# Designing a minibinder against YhbY

The target is the bacterial ribosome assembly RNA-binding protein YhbY.

Target sequence: MLSGKRRAELRSEAHHLSSSVHVGHSGLTSALIKSLDDSIRTHELVKVQLGKQMEMTARDAAAALAKATRSNVVQVIGKTVTLYRENPELKKKRERKATQD

Starting binder: SEEEEERYRIAVKAQNQIIKMAEEKLEENAGEEEEPVLTFTLPKMGKTITLRGKTIDEFEDQINSIEFEDMLEIHSILN

Structure prediction before any mutation:
């Protein structure tokens, strides 16, 4: 679970992101979930653009995507959903680099 | 487009302001039994939005459900 302070930091970082995953007319397919999970593993913070013709509300879609990828919902605005999942391997890499300096 | 990007940035600012207001309301009501409430009256959209909760997570769930155009009016009201 993310703290309120951490969520605020992530929202600030997400402001400058472009949408990297788009949900098409096929909706929340297994292929989409796998692609999203791969993107979150690589980038940790991912902005998802929902299609205009989805039957689900953005709130319901965000909850479903977060559950499927075991990530956290950081922000939902209009049809844009921001998800976050820390990658322990990337965290360790950042920490090793910080102590070497 | 640049216009769509600017409207999105405005909605983000509004959402962040509402979250901060909710955090402040929760601090003001700390230790009280009554559930804190935030209310926004939107005359242009013809509606009233009421947010309530005992935790920031409960407020954020509701804030994430606010419609895009409602966010834009809230920004105008707050700024």
């Amino acid at each position: 679970m993310l703290s309120g302070k951490r969520r605020a930091e992530l929202r600030s970082e997400a402001h400058h992101l472009s949408s990297s995953v788009h949900v098409g007319h096929s909706g929340l397919t297994s292929a989409l979930i796998k692609s999203l999970d791969d993107s979150i593993r690589t980038h940790e913070l991912v902005k998802v653009q929902l299609g205009k013709q989805m039957e689900m509300t953005a709130r319901d879609a965000a909850a479903a995507l977060a559950k499927a990828t075991r990530s956290n919902v950081v922000q939902v605005i209009g049809k844009t959903v921001t998800l976050y999942r820390e990658n322990p391997e990337l965290k360790k890499k950042r920490e090793r680099k910080a102590t070497q300096d | 487009s640049e216009e769509e990007e600017e409207r999105y940035r405005i909605a983000v600012k509004a959402q962040n302001q509402i979250i901060k207001m909710a955090e402040e309301k929760l601090e003001e009501n700390a230790g009280e039994e009554e559930e804190p409430v935030l209310t926004f009256t939107l005359p242009k959209m013809g509606k009233t939005i009421t947010l309530r909760g005992k935790t920031i997570d409960e407020f954020e769930d509701q804030i994430n459900s606010i419609e895009f155009e409602d966010m834009l009016e809230i920004h105008s009201i707050l700024n």

Every structure and binding outcome here comes from prediction, and none has been measured.

## Helix 1 and the target strand

Were the binder to carry Q15I in helix 1, how would it fare against the reference, the best design so far? Likely worse than the reference, here the starting binder. Binder Q15 rests against target Q75 and I77, and hydrogen-bonds to Q75 and the V76 backbone. With isoleucine, the binder cannot be placed reliably. This branched, nonpolar side chain cannot form hydrogen bonds, which may explain the loss.

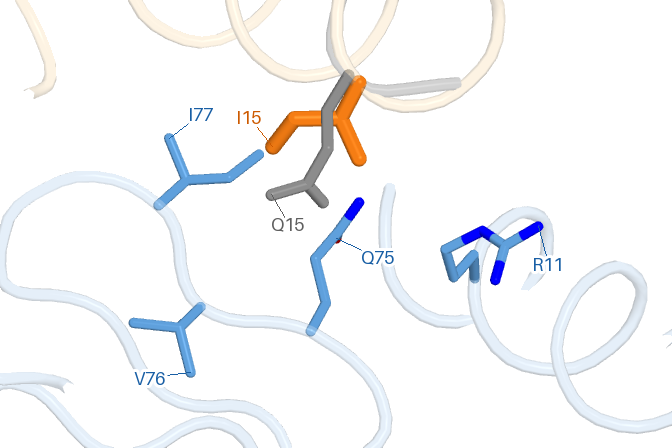
Q15I is laid onto the earlier pose, with the old side chain gray, the new one orange, and target R11, Q75, V76 and I77 blue. Only one of the repeated predictions is pictured each time, with dashes for its possible hydrogen bonds; the text counts only contacts that most of the models share.

If Q15H were adopted, would it be worth keeping? Not especially; predicted binding barely changes. Histidine keeps the hydrogen bond to target Q75 and the packing against Q75 and I77, but loses the bond to the V76 backbone. That bond seems dispensable when a polar residue fills the site. The reference retains Q15.

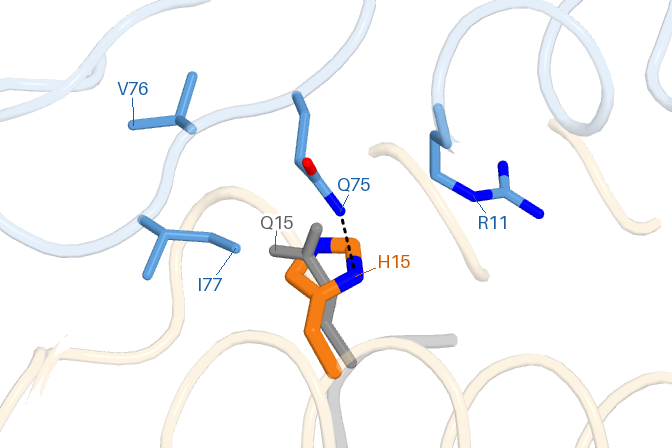
Q15H is shown with target R11, Q75, V76 and I77.

## Helix 2 and the surrounding scaffold

Would you expect E35P to help this binder engage the target? No, modelled engagement seems unaffected. Proline removes a charge and restricts the backbone, but neither residue makes steady contact with the target from this binder loop.

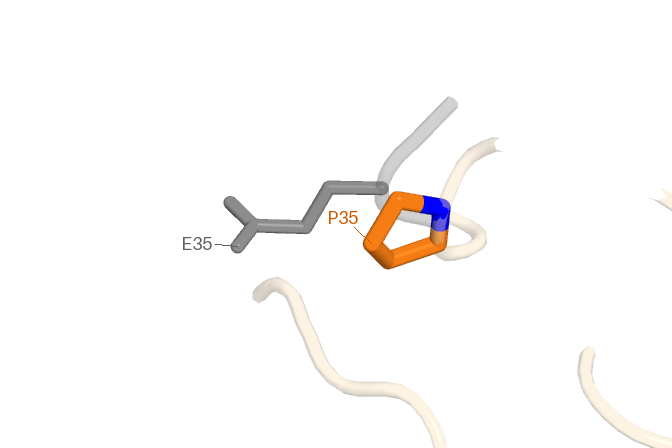
E35P is shown with no target residue close enough to draw.

How would the binder fare with S65E in helix 2? Likely on par with the reference. Serine hydrogen-bonds to target R59, whereas glutamate lies against it and forms a salt bridge. The cost of desolvating and ordering a longer, charged side chain may offset the attraction, and S65 stays.

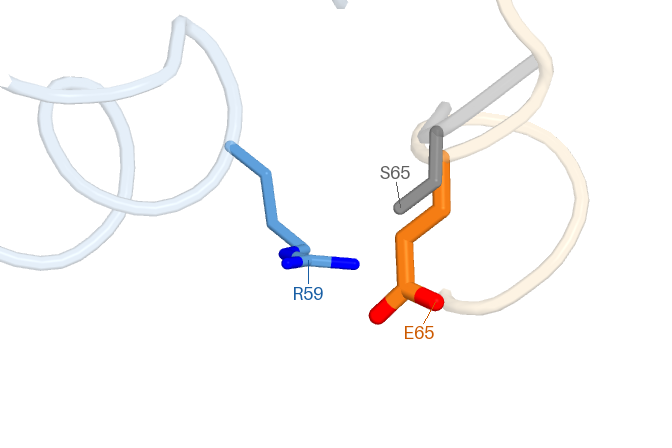
S65E is shown beside target R59.

Would Q17L be worth keeping for binding purposes? Not especially; computed binding is about the same. Although it belongs to helix 1, binder position 17 has no lasting target contact with either residue, so the added hydrophobic surface finds no partner on YhbY.

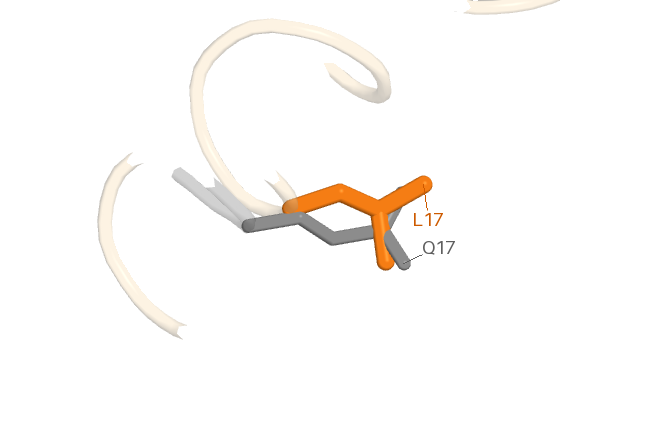
Q17L is shown with no target residue in drawing range.

Should T41V, in the binder's first strand, help engagement? No, the prediction hardly moves. Valine swaps a hydroxyl for a methyl at a position that stays off the interface. Elsewhere, binder V12 gains contact with target H15, without evident benefit. The starting design remains the reference.

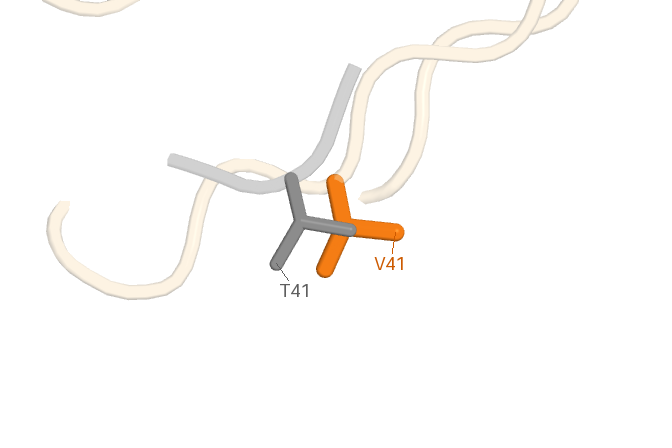
T41V is shown with no target residue near enough to include.

## The amino-terminal half of helix 1

Were the binder to carry V12A, how would it fare? Likely better than the reference, which it replaces. Valine packs against target I77, while alanine only grazes Q75 and I77. Meanwhile, binder Y8 gains contact with target K47. The smaller side chain may let helix 1 settle more comfortably, and alanine also favors a helix more than valine does.

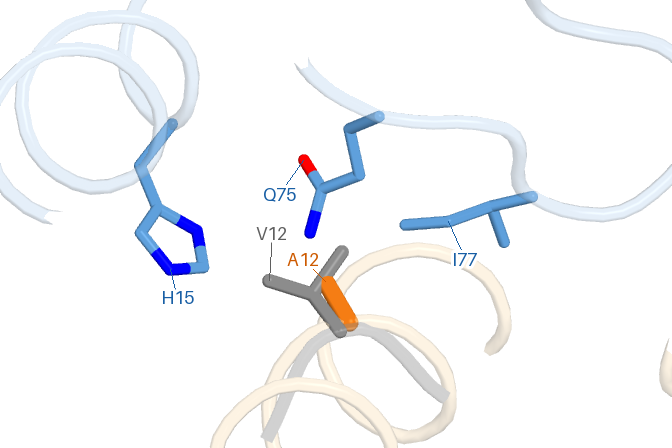
V12A is shown with target H15, Q75 and I77.

If E6K were added, would it be worth keeping? Yes, predicted binding improves, and K6 joins A12 in the reference. Neither glutamate nor lysine holds a target contact here, so the contacts do not explain why this charge reversal helps.

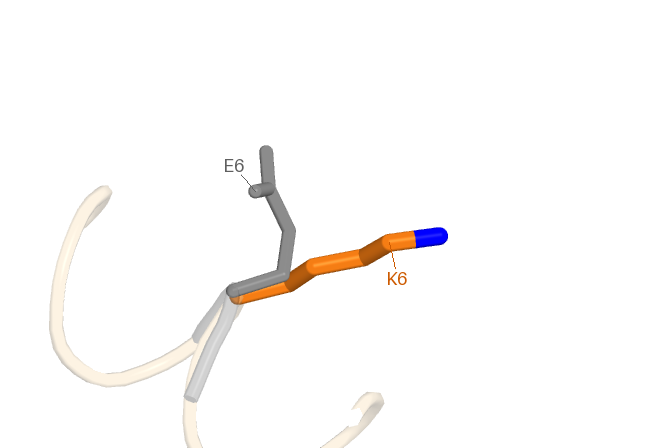
E6K is shown with no target residue close enough to draw.

## Around target R59 and R11

Would you expect D61K in helix 2 to help? No, it should hinder engagement, so D61 stays. Aspartate forms a salt bridge with target R59, and lysine makes no steady contact in its place. The likely cause is the exchange of an attractive charge pair for like charges.

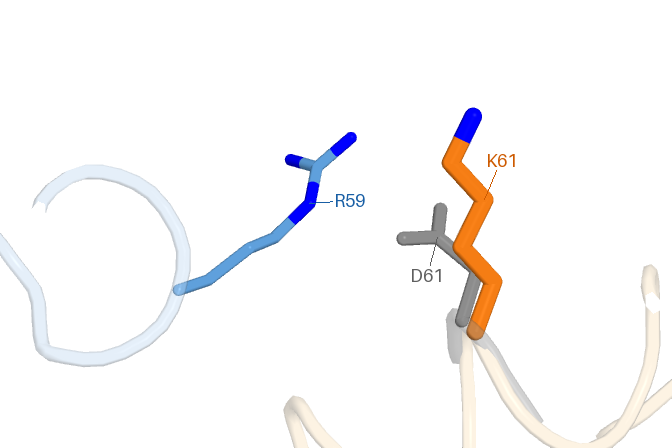
D61K is shown beside target R59.

How would the binder fare with A11S and S65Y together? Likely far worse than the reference. Beforehand, binder A11 brushes target I77 and binder S65 hydrogen-bonds to target R59; afterwards, no dependable pose emerges. Tyrosine may be too bulky, or serine may suit the nonpolar I77 poorly, but this trial cannot separate the substitutions.

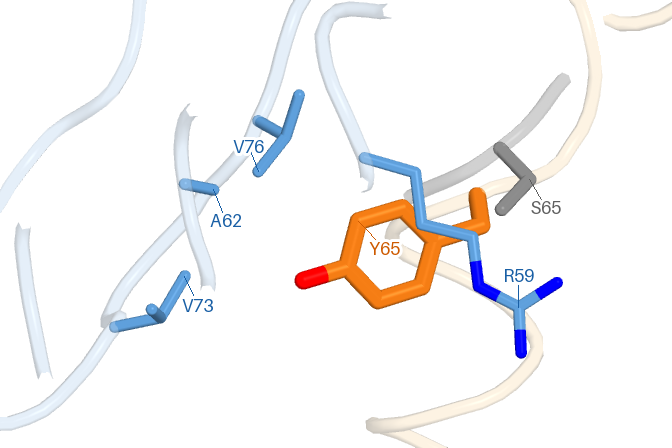
S65Y is shown with target R59, A62, V73 and V76.

If Q15H and N16D were adopted together, would they be worth keeping? Yes, binding is predicted to improve, and both enter the reference. Binder H15 rests on target I77, giving up glutamine's contacts with Q75 and the V76 backbone. Binder D16 replaces asparagine's hydrogen bond to target R11 with a salt bridge, and also hydrogen-bonds to target H15. Elsewhere, binder N64 gains packing against target Q75. The new charge pair is a plausible contributor, since Q15H alone is neutral in the starting design, but N16D is never tested by itself.

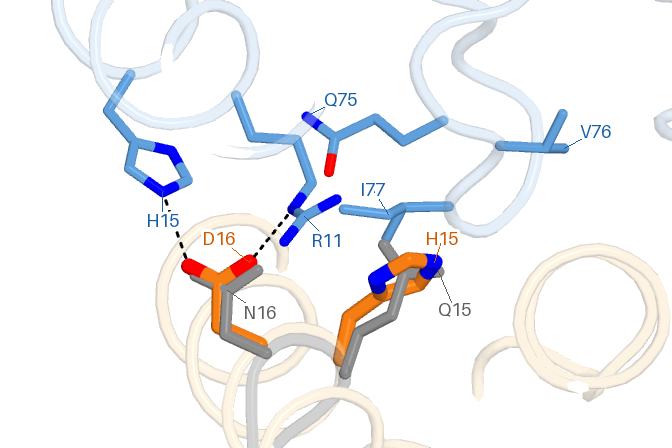
Q15H and N16D are shown with target R11, H15, Q75, V76 and I77.

Would S65N help the binder engage the target? No, it should hinder engagement severely. Asparagine touches target R59 but lacks serine's hydrogen bond, and binder D16 loses its bond to target H15. These changes seem modest for so large a drop, and may not fully explain it.

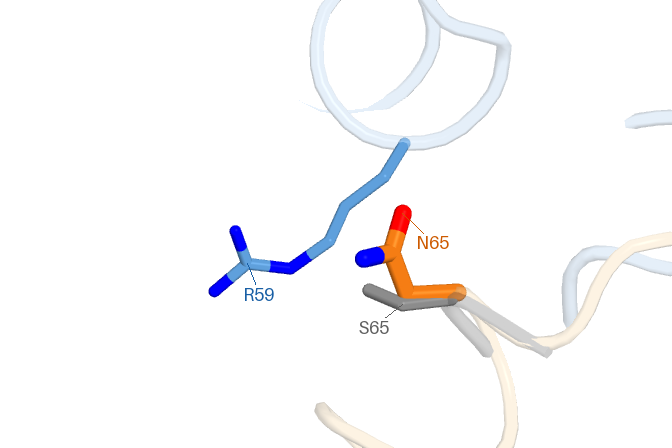
S65N is shown beside target R59.

## Both helices, from target R7 to I77

Were the binder to carry Y8E and E60R, how would it fare? Likely far worse than the reference. Binder Y8 lies against target K47, I77 and T80, while binder E60 forms salt bridges with target R7 and R11. The variant has no trustworthy placement. Losing the aromatic ring could be responsible, as could facing target arginines with another arginine, or both.

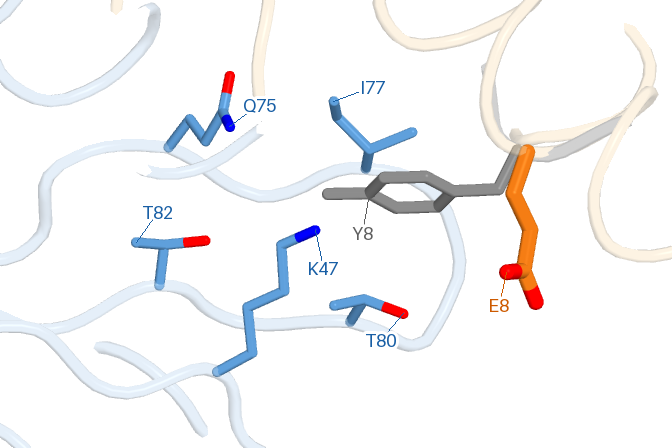
Y8E is laid onto the earlier pose near target K47, Q75, I77, T80 and T82.

Would K13E in helix 1 be worth adopting? No, predicted binding declines. Neither residue contacts the target consistently, so the interface offers no direct explanation, and K13 is retained.

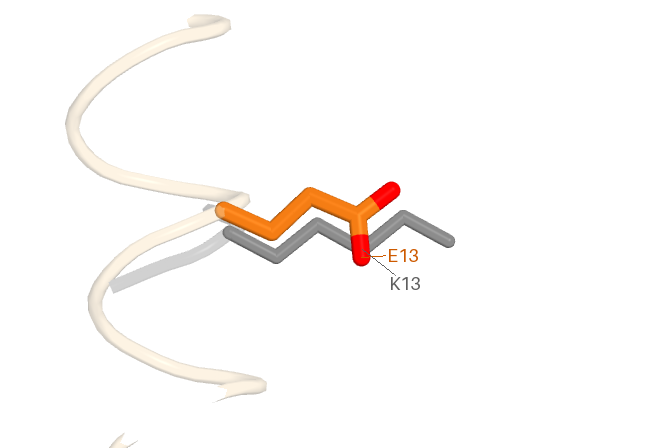
K13E is shown with no target residue in drawing range.

Would you expect N64E in helix 2 to help? No, it should greatly hinder engagement. Asparagine fits against target Q75 and V76 and hydrogen-bonds to the V76 backbone; with glutamate, the pose becomes uncertain. Glutamate is longer, charged and lacks the amide's hydrogen-bond donor, so it probably suits this close approach to the strand poorly.

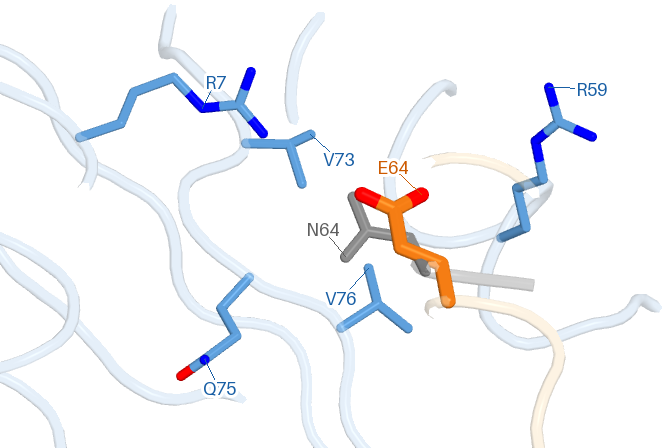
N64E is shown with target R7, R59, V73, Q75 and V76.

How would the binder fare with D57Y in helix 2? Likely on par with the reference. The salt bridge to target R7 gives way to packing against target M1 and a hydrogen bond to the L2 backbone. Binder E60 also loses its bridge to target R11, and binder S65 its bond to target R59. Gains and losses appear to cancel, and D57 stays.

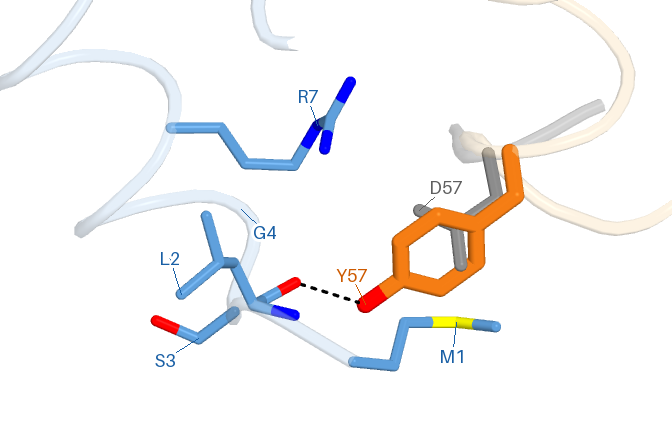
D57Y is shown with target M1, L2, S3, G4 and R7.

## Around target H15, R7 and R59

If A12E and D57S were adopted, would they be worth keeping? No, computed binding declines sharply. Where alanine skims target H15 and I77, glutamate presses against both, hydrogen-bonds to H15 and forms a salt bridge with target K47. Binder R9 gains a bond to the target H15 backbone but comes close to the likewise positive K47. Binder S57 loses aspartate's bridge to target R7. Crowding, repulsion or the lost bridge may outweigh the added contacts, though neither substitution is isolated.

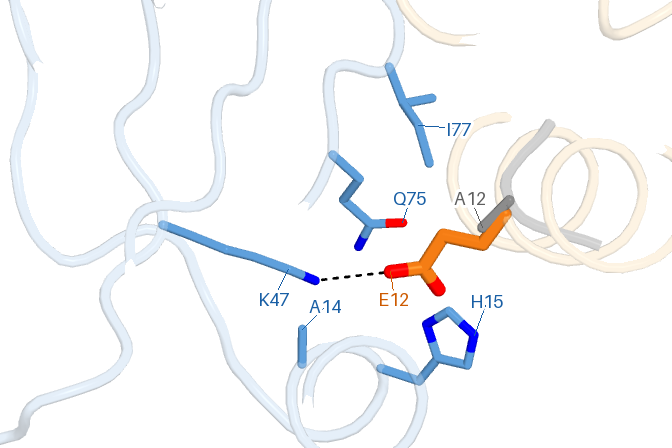
A12E is shown with target A14, H15, K47, Q75 and I77.

Would you expect R9H, T50I and S65G together to help? Yes, they should, and this variant becomes the reference. Binder H9 lightly touches target H15, whereas R9 has no steady contact in the preceding reference. Position 50, in the binder's second strand, stays off the interface. Binder G65 gives up the hydrogen bond to target R59 and only grazes it. These contacts do not explain the gain, and no single substitution can take the credit.

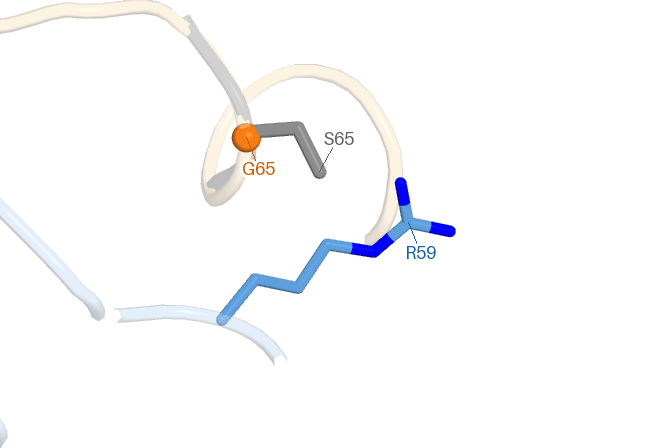
S65G is shown beside target R59.

## The whole interface

The best design carries E6K, R9H, V12A, Q15H, N16D, T50I and S65G. It is predicted to bind far better than the starting binder, with a confidently modelled interface.

Final binder: SEEEEKRYHIAAKAHDQIIKMAEEKLEENAGEEEEPVLTFTLPKMGKTIILRGKTIDEFEDQINGIEFEDMLEIHSILN

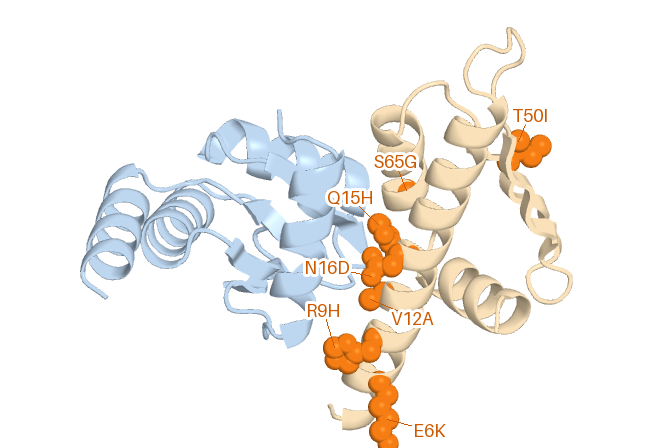
The final complex shows the target in pale blue and the binder in pale orange, with side chains that differ from the start as orange spheres.

The predictions favor acidic side chains opposite the target's arginines: binder D16 pairs with target R11, D57 with R7, E60 with R7 and R11, and D61 with R59. Binder I19 adds nonpolar packing against R11. Position 57 has some latitude, since tyrosine does about as well through other contacts.

Along the target's Q75 to G78 stretch, the favored design combines ring packing with a backbone hydrogen bond. Binder Y8, H15 and F68 gather around target I77, with Y8 also reaching K47 and T80, and F68 reaching G78. The short amide of binder N64 bonds to the target V76 backbone, and small alanine is preferred at binder position 12.

The predictions argue against binder I15, E13, K61, E64 and N65, each unfavorable alone. The pairs A11S with S65Y, Y8E with E60R, and A12E with D57S are also best avoided. Position 65 follows no simple size rule: serine and glutamate do equally well, asparagine does poorly, and glycine appears in the best design. Overall, the predictions favor matched charges and a comfortable fit around target I77 over simply adding contacts.